Side-chain changes in an antibody Fv directed at a bacterial four-helix bundle protein

The starting design is an antibody Fv whose position on its target, a bacterial four-helix bundle protein, cannot be modelled with confidence. All structures and binding effects described here are computed, and none is measured.

The target sequence is: MFGFERLNLWKKSMSFVEEIYKISKSFPKEETFGVKMQIRRASISIVLNIAEGSGRKSKKEFSHFLTMAYGSLCEVISLLKICLTQKYISNKVYIKLYEKGEEIAKMLSGTKSKIFHSQLSTLNSKYKTSISQLSTLNSKLK

The starting design is: VH: QVQLVQSGAEVAKPGTSVKLSCKASGYTSTNFEDQWVKQRPGQGLEWIGTIYTGTGDIGYAQKFQGKATLTADKSSKTVYMHLSSLASEDSAVYYCARWVRPNYVAGEYWGQGTSVTVSS VL: DIVMTQSHLSMSTSLGDPVSITCKASQDIKILLAWYQQKPGQSPRRLIYSADTRQIGVPDRFTGSGAGTDFTFTISSVQAEDLAVYYCQQQYSDPYTFGGGTKLEIK

Folding the sequences together gives this model.
């Protein structure tokens, strides 16, 4: 079992992709290489960025991939509005998917926030250690 | 060329009922959404309810539960609204509005309205 | 029920001037708002749906904007035929309530 498979963010994003595939299956044939292809591709990109980021050793790199996932999510949200105004999806489907998108956006933000606080905690520990080392040195030089 | 034609004006006595109709032409689909709207003289628009012929679902505003009943004949593309126990406050123009998608064109269409006058 | 509030019951304007009509929802309705025009003696006509999308055949002087709870309908240059009452309707959840209407008068 890969580590990203345990992330609720990844699981929710997978469910989102499944729903996008379900609703886009009946889009008009003229959209096969248009909105249908674009919305599917953008939704998959969310999941792939989360998975790739979680496999990186650097927390900075993980945060970068989460930012890319958010960009893909915004792309999906924009495409959902196009689908709505073209009447490819109903108001109820739009509301459902929009709200799922909001949930994923909050989870992306929350995960990035955890990374930021972890980095601040690491820096504070290194700073305190450096001050302690200087204090010890000063004591010895007396 | 989608058209919605509503039934003619009604004059009715209090306590009786009327049945209004809204018939469409210019498209072939039997699955449609029909919303019904009330407008009293000099007043604004008030949503009564919506019927979804594809699923059979019907929703009503609470104020109109028991007052209005929507039914549909899908083959004739006609929706009926039955108003019961008529009172003076039921005097209004009643509109139907329908979401239709003839072939690949989306749109919402309104009927011309049916005037209901309740008089003693 | 979601209450839709149009703050002005009537507005007066001059031909060629811009005018904006506002509509406020009592809760977040996303972009699921429609604007209707009703000219005297006529059935309503939907001009805008999904907050900012013009119905086919509606002149581009009519625009809509907003999301969430605050929505605006704008006529960029008022024409004589724009004399009407304008209503918003939320299409987010039933009952699909209308605003109270704003009557546009031409000076």
């Amino acid at each position: 079992m890969f580590g990203f498979e345990r992330l609720n963010l990844w699981k929710k994003s997978m469910s989102f992709v499944e729903e996008i595939y379900k609703i886009s299956k009946s889009f008009p044939k003229e959209e096969t290489f248009g909105v249908k292809m674009q919305i599917r591709r953008a939704s998959i990109s969310i999941v792939l960025n989360i998975a790739e980021g979680s496999g990186r050793k650097s927390k900075k790199e993980f945060s970068h991939f989460l930012t890319m996932a958010y960009g893909s999510l915004c792309e999906v949200i924009s495409l959902l509005k196009i689908c709505l105004t073209q009447k490819y999806i109903s108001n109820k489907v739009y509301i459902k998917l929009y709200e799922k998108g909001e949930e994923i956006a909050k989870m992306l933000s929350g995960t990035k926030s955890k990374i930021f606080h972890s980095q601040l905690s690491t820096l504070n520990s290194k700073y305190k250690t450096s001050i302690s080392q200087l204090s010890t040195l000063n004591s010895k030089l007396k | 060329q989608v058209q919605l034609v509503q039934s003619g004006a009604e004059v009715a006595k209090p306590g009786t009922s009327v049945k209004l109709s809204c018939k469409a032409s210019g498209y072939t689909s039997t699955n449609f959404e029909d919303q019904w709207v009330k407008q009293r003289p000099g007043q604004g628009l008030e949503w009564i309810g919506t019927i979804y012929t594809g699923t059979g679902d019907i929703g009503y505003a609470q104020k109109f539960q028991g007052k209005a009943t929507l039914t549909a004949d899908k083959s004739s593309k006609t929706v009926y609204m039955h108003l019961s126990s008529l009172a003076s406050e039921d005097s209004a123009v009643y509109y139907c509005a329908r979401w239709v998608r003839p072939n690949y064109v989306a749109g919402e269409y309104w009927g011309q309205g049916t005037s209901v006058t309740v008089s003693s | 029920d979601i209450v839709m509030t149009q703050s002005h019951l009537s507005m007066s304007t001059s031909l060629g001037d811009p005018v904006s009509i506002t509509c406020k929802a009592s809760q977040d309705i996303k972009i699921l708002l429609a604007w209707y025009q009703q000219k005297p003696g006529q059935s309503p006509r939907r001009l805008i749906y999904s907050a900012d999308t013009r119905q086919i055949g509606v002149p581009d002087r009519f625009t809509g904007s907003g999301a969430g709870t605050d929505f605006t309908f704008t006529i960029s240059s008022v024409q004589a035929e724009d004399l009407a009452v304008y209503y918003c309707q939320q299409q987010y959840s039933d009952p699909y309530t209308f605003g109270g209407g704003t009557k546009l008068e031409i000076k």

Binder residues carry the prefix H: or L: for the heavy or light chain, and unprefixed residues belong to the target. Numbering runs sequentially along each chain. Each candidate is made from, and compared with, the best design so far, called the parent.

The first candidate carries L:T53D in CDR-L2, where the threonine has no assignable partner. It is predicted to underperform the parent and is dropped. Its placement is also uncertain, so contacts cannot explain the cost of the added charge.

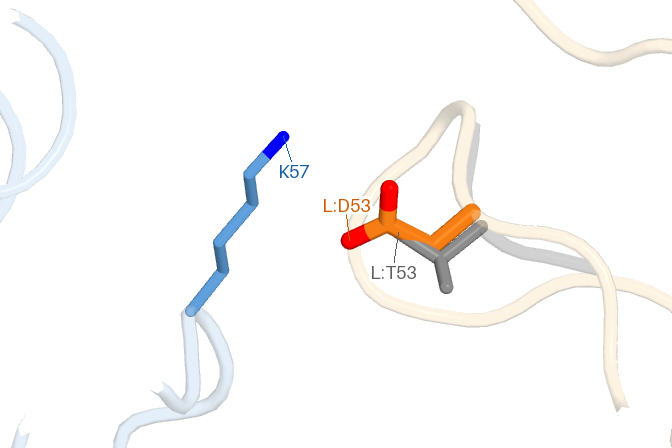
L:T53D near target Lys57, with the old binder laid onto the new pose, the old side chain in gray, the new one in orange and the target's residues in blue. Dashes in these pictures mark polar contacts in a single prediction; a bond that most other predictions lack is treated as absent in the text.

H:D57E lengthens an acidic side chain in CDR-H2 whose contacts are likewise unknown. In comparison to the parent, the candidate shows a gain in predicted affinity, and the change is kept. The binder now adopts a defined pose in which H:Glu57 forms a salt bridge with Lys92. The extra methylene probably brings the carboxylate within reach of the lysine.

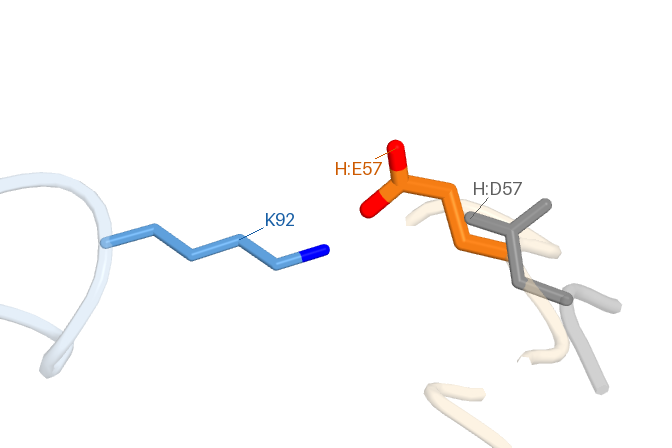
H:D57E beside target Lys92.

L:Y49F removes the hydroxyl from a framework tyrosine that hydrogen-bonds to the backbone of Thr85 and rests against Thr85 and Lys87. Its effect is to reduce modelled binding, so the tyrosine stays. The candidate cannot be placed reliably. Since the ring is preserved, the lost hydrogen bond is the likely cause.

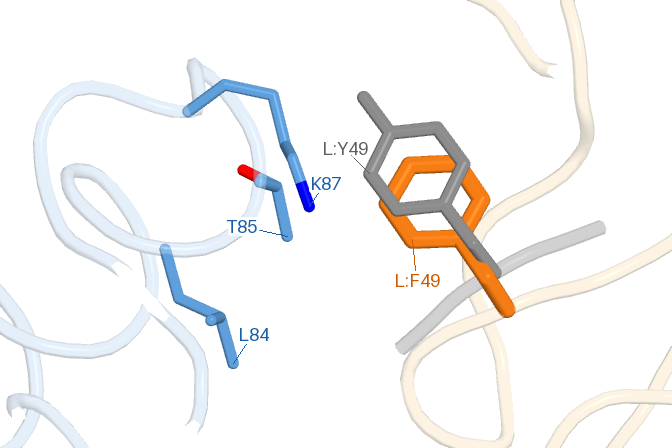
L:Y49F with target Leu84, Thr85 and Lys87.

H:Y104F makes the same substitution in CDR-H3, at a tyrosine lying against Pro28. As a result, predicted affinity is neither gained nor lost, and the parent stands. The phenylalanine has no persistent target contact, which suggests that neither the hydroxyl nor the contact with Pro28 contributes much.

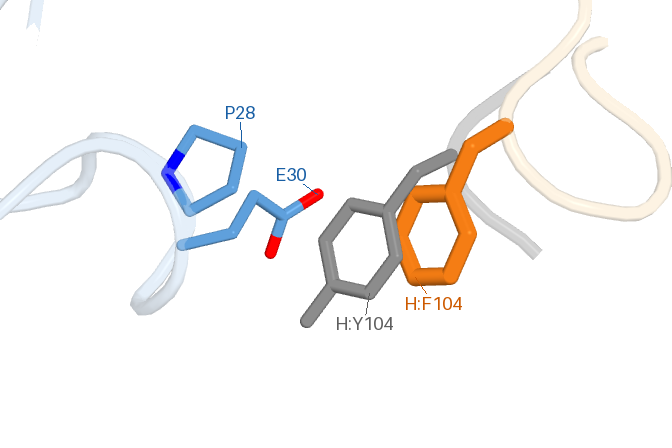
H:Y104F with target Pro28 and Glu30.

L:K30R exchanges one basic residue for another in CDR-L1, where the lysine lies against Tyr98. Upon this change, the complex is predicted to form far less readily, and the lysine is retained. No dependable pose emerges. Positive charge alone appears insufficient, and the broad guanidinium group may fit poorly where the slender lysine sits.

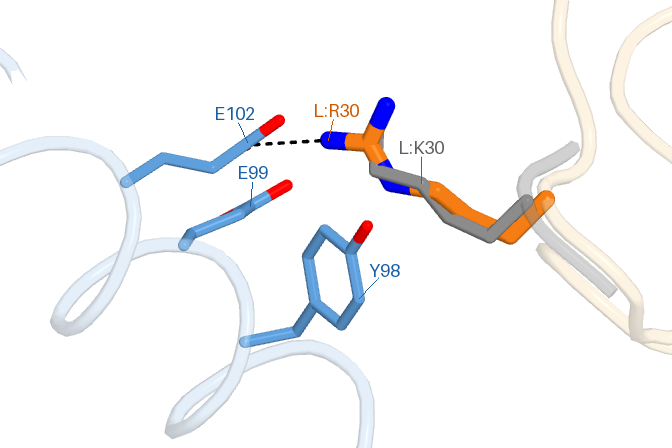
L:K30R with target Tyr98, Glu99 and Glu102.

L:Y92V replaces a CDR-L3 tyrosine that contacts Ile95 and hydrogen-bonds to Glu99. The modelled grip on the target loosens greatly, and the change is discarded. The binder loses its defined placement, probably because a short, branched valine cannot cover the helical surface that an aromatic ring reaches.

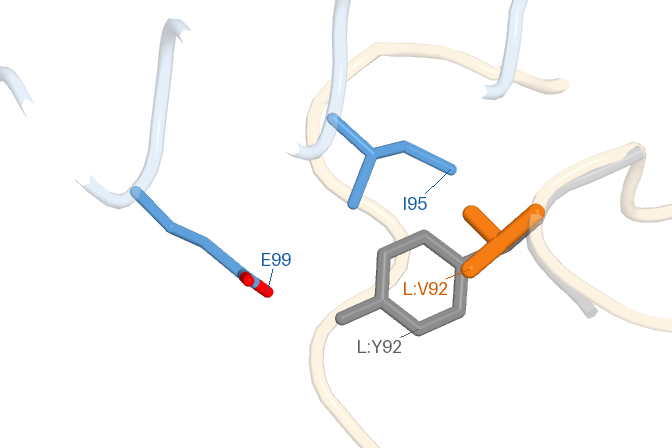
L:Y92V with target Ile95 and Glu99.

H:R101Y alters a CDR-H3 arginine that hydrogen-bonds to the backbone of Gln86 and leans on Tyr88. The candidate is predicted to perform like the parent, which is retained. The tyrosine only grazes Ser90. Elsewhere, H:Tyr52 gains contact with Lys92, while L:Leu32 leaves Leu84 and L:Gln91 loses its backbone hydrogen bond to Asn91. These gains and losses may roughly cancel.

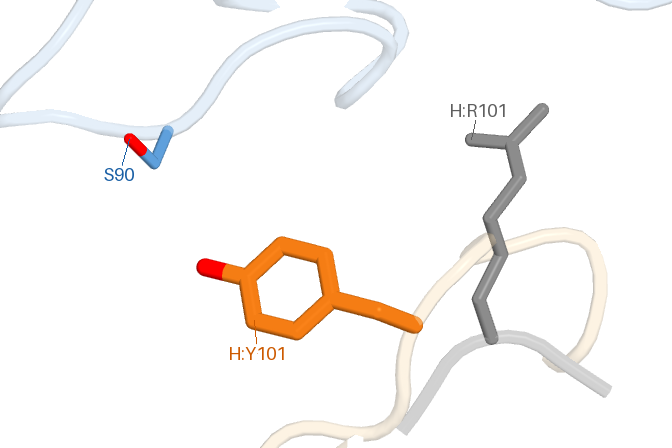
H:R101Y near target Ser90, with the old binder laid onto the new pose.

H:R101T puts threonine in place of the same arginine, the partner of Gln86 and Tyr88. Compared with the parent, this candidate shows a large loss of computed affinity and is set aside. Its pose is unresolved. Given that tyrosine is tolerated, the position seems to depend more on a large side chain than on a positive charge.

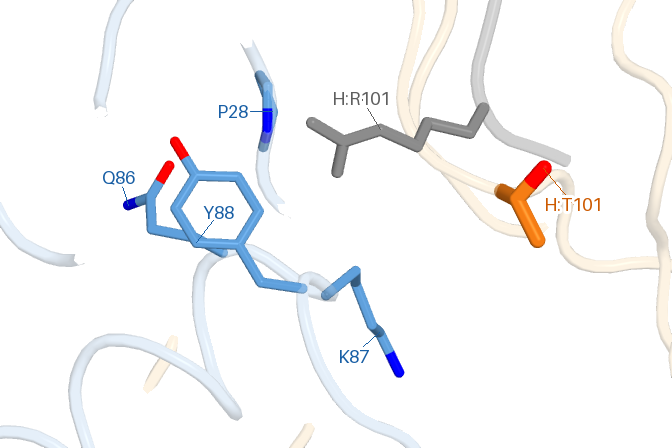
H:R101T with target Pro28, Gln86, Lys87 and Tyr88, the variant laid onto the earlier design's pose.

L:S50A removes the hydroxyl from a CDR-L2 serine that lightly brushes Leu84 and Thr85. What this does to predicted binding is improve it, and the candidate becomes the parent. Alanine brushes the same two residues, so the contacts do not explain the gain. One possibility is that a nonpolar methyl group is easier to bury beside Leu84 than a hydroxyl.

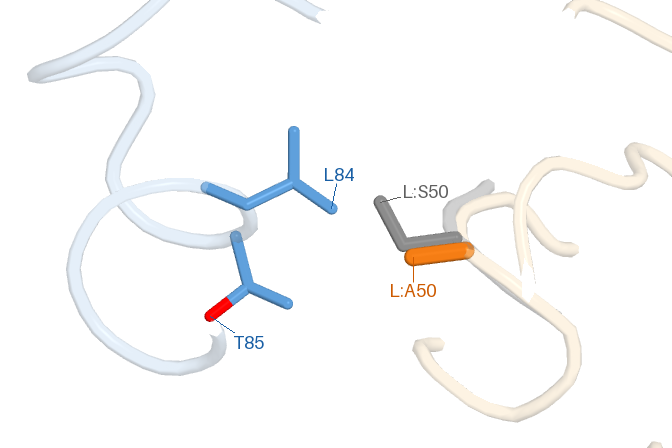
L:S50A with target Leu84 and Thr85.

L:Y49H returns to the framework tyrosine that bonds to the Thr85 backbone and contacts Thr85 and Lys87. As a result of the change, predicted affinity is lost, and the tyrosine again stays. Histidine makes only glancing contact with those residues and lacks the hydrogen bond. Together with the phenylalanine result, this suggests a need for a donor held at the full reach of a tyrosine.

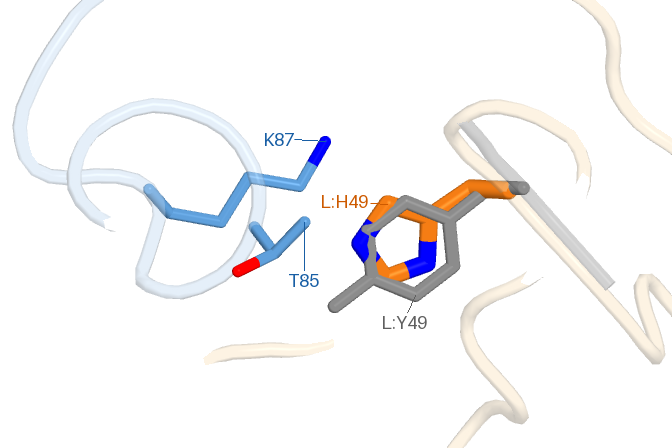
L:Y49H with target Thr85 and Lys87.

The next candidate combines H:R101H with the reversion L:A50S. In the parent, the arginine hydrogen-bonds to the backbone of Lys87, and the alanine skims Leu84 and Thr85. With both changes, the complex is expected to form less readily, and neither is kept. Histidine finds no lasting partner, while serine retains the light contacts. Because the reversion undoes an earlier gain, the histidine's share of the loss, if any, is unknown.

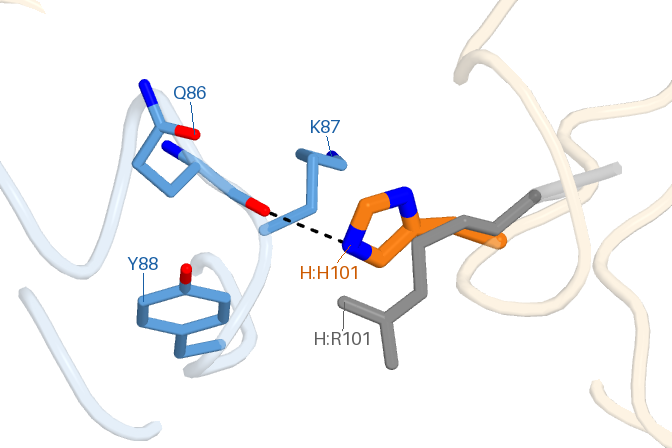
H:R101H with target Gln86, Lys87 and Tyr88.

H:A106P changes a CDR-H3 alanine that sits against Lys87. The predicted grip on the target tightens, and the proline is carried forward. It rests on Gln86 instead, and H:Tyr104 gains contact with Glu30. Proline restricts the backbone and may hold the loop in a shape suited to this surface.

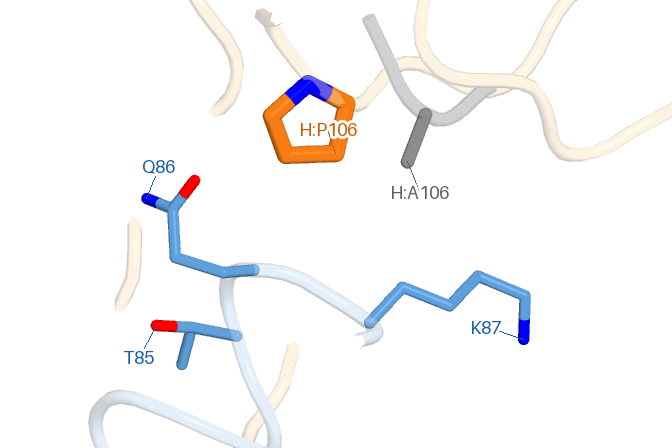
H:A106P with target Thr85, Gln86 and Lys87.

L:A50I enlarges the CDR-L2 alanine, which now lies just within reach of Lys81, Leu84 and Thr85. The binder bearing it underperforms the parent in the predictions, so alanine remains. Isoleucine makes fuller contact with Leu84 and Thr85, but H:Arg101 loses its contact with Tyr88. The added bulk plausibly shifts the binder, trading fit elsewhere for local packing.

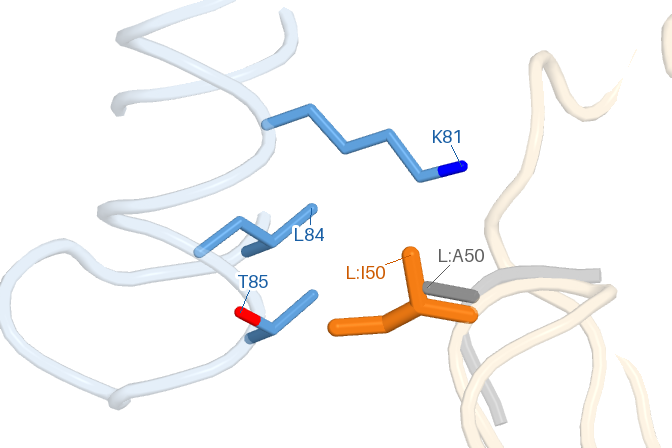
L:A50I with target Lys81, Leu84 and Thr85.

H:F32W and H:E33D change neighbouring CDR-H1 residues. The phenylalanine has no consistent target contact, and the glutamate forms a salt bridge with Lys87. Relative to the parent, the candidate shows a gain in computed affinity, and both changes are kept. Tryptophan also lacks a consistent contact, aspartate preserves the salt bridge, and H:Arg101 now lies against Lys87. The shorter acid may position that lysine better, or the larger ring may support the loop, but the two effects cannot be separated.

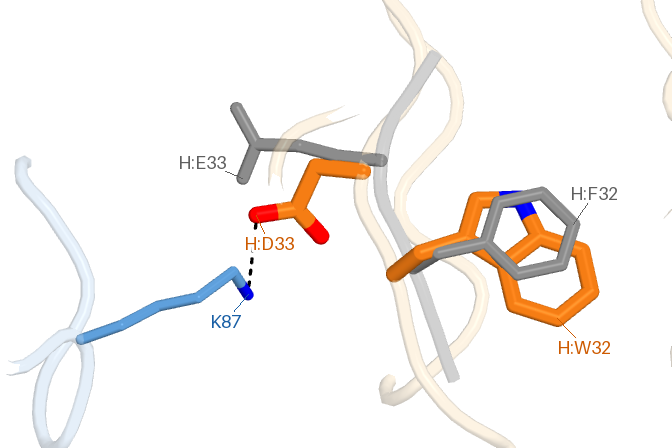
H:E33D and H:F32W with target Lys87.

L:K30H is paired with L:Q91L in CDR-L3. In this parent, the lysine contacts Tyr98 and forms a salt bridge with Glu99, while the glutamine makes a backbone hydrogen bond to Asn91. Upon these changes, the complex is predicted to form far less readily, and both are rejected. No reliable pose remains. Losing the salt bridge could contribute, although the earlier arginine result suggests that the lysine's shape also matters. Neither change can be blamed alone.

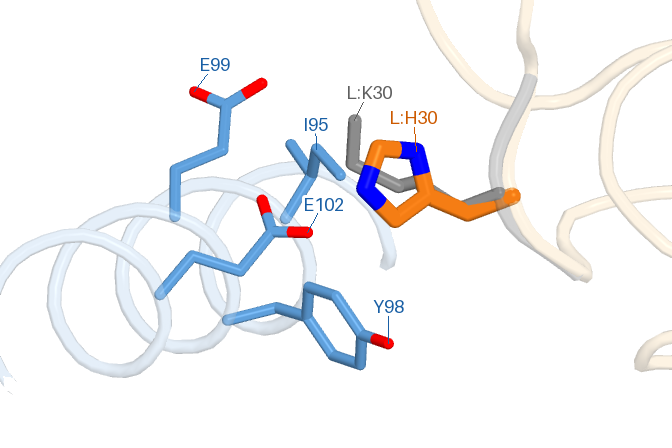
L:K30H with target Ile95, Tyr98, Glu99 and Glu102.

H:P102I replaces a CDR-H3 proline that has no sustained contact with the target. Predicted affinity is gained as a result, and the candidate becomes the parent. Isoleucine has no sustained contact either, and H:Arg101 loses a hydrogen bond to Tyr88. The contacts therefore leave the gain unexplained, though an altered loop conformation is possible.

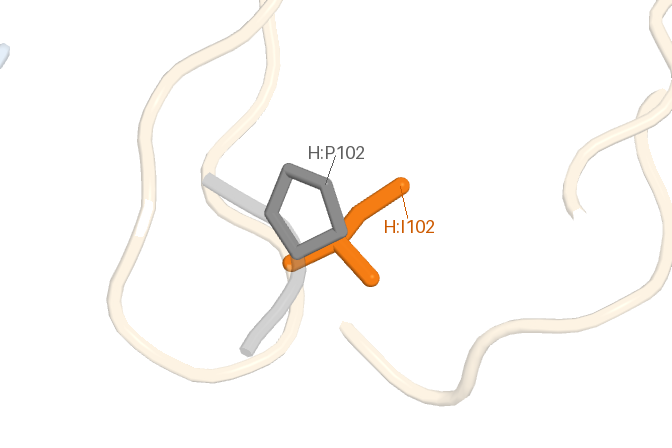
H:P102I, with no target residue close enough to be drawn.

L:Y92W enlarges the aromatic residue that contacts Ile95 and hydrogen-bonds to Glu99. The modelled complex forms about as readily as before, so the parent stands. Tryptophan spreads over Ile95, Tyr98 and Glu99 without the hydrogen bond. H:Tyr52 gains contacts with Ser90 and Asn91, including a hydrogen bond to the latter, while L:Leu32 parts from Leu84 and Asn91. Set beside the valine result, this suggests that aromatic bulk matters more here than the hydroxyl.

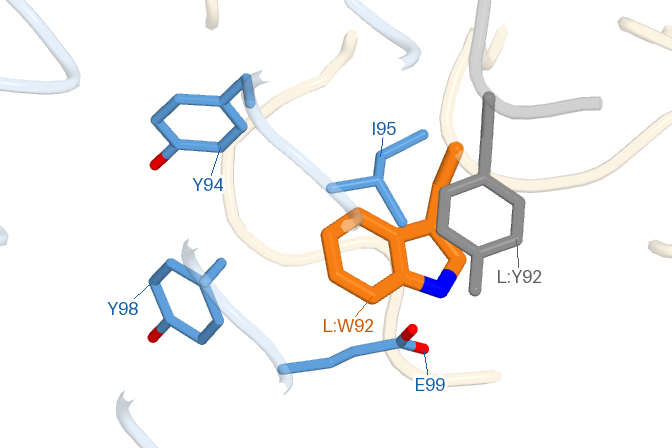
L:Y92W with target Tyr94, Ile95, Tyr98 and Glu99.

The best design overall carries H:F32W, H:E33D, H:D57E, H:P102I, H:A106P and L:S50A. It is predicted to bind far better than the starting design, and its interface is modelled with confidence.

Its sequence is: VH: QVQLVQSGAEVAKPGTSVKLSCKASGYTSTNWDDQWVKQRPGQGLEWIGTIYTGTGEIGYAQKFQGKATLTADKSSKTVYMHLSSLASEDSAVYYCARWVRINYVPGEYWGQGTSVTVSS VL: DIVMTQSHLSMSTSLGDPVSITCKASQDIKILLAWYQQKPGQSPRRLIYAADTRQIGVPDRFTGSGAGTDFTFTISSVQAEDLAVYYCQQQYSDPYTFGGGTKLEIK

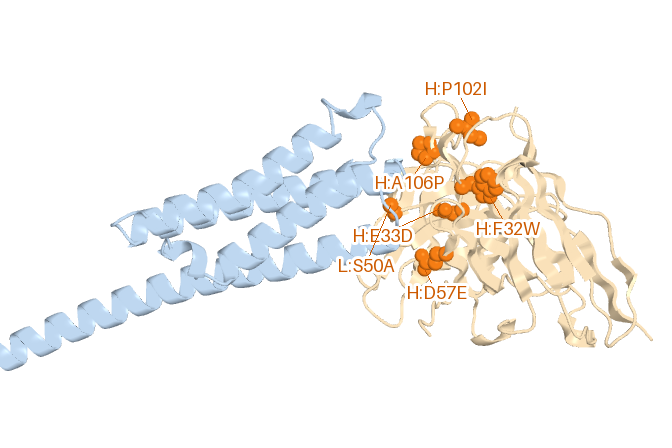
The whole final complex, with the target in pale blue, the binder in pale orange and the side chains that differ from the start as orange spheres.

The predictions favor a binder that covers the target from Lys81 to Glu99 and meets its lysines with well-placed acids: H:Asp33 for Lys87, the longer H:Glu57 for Lys92, and L:Asp52 for Lys81. The light chain supplies much of the packing, with L:Ile31 and L:Leu32 together covering Leu84, Tyr94 and Ile95, and L:Gln91 adding a backbone hydrogen bond to Asn91. The preferred side chains around them are lysine at L:30 against Tyr98, a large aromatic at L:92 over Ile95, tyrosine at L:49 to reach the Thr85 backbone, and a small, nonpolar alanine at L:50. In CDR-H3, H:Trp99 rests on Lys87, and the predictions favor a large residue at H:101, where arginine engages Gln86 to Tyr88, along with isoleucine at H:102 and proline at H:106.

The changes to avoid, on the same predictions, are short, branched residues at H:101 or L:92, arginine at L:30, phenylalanine or histidine at L:49, serine or isoleucine at L:50, and aspartate at L:53, where the retained threonine lies against Thr85.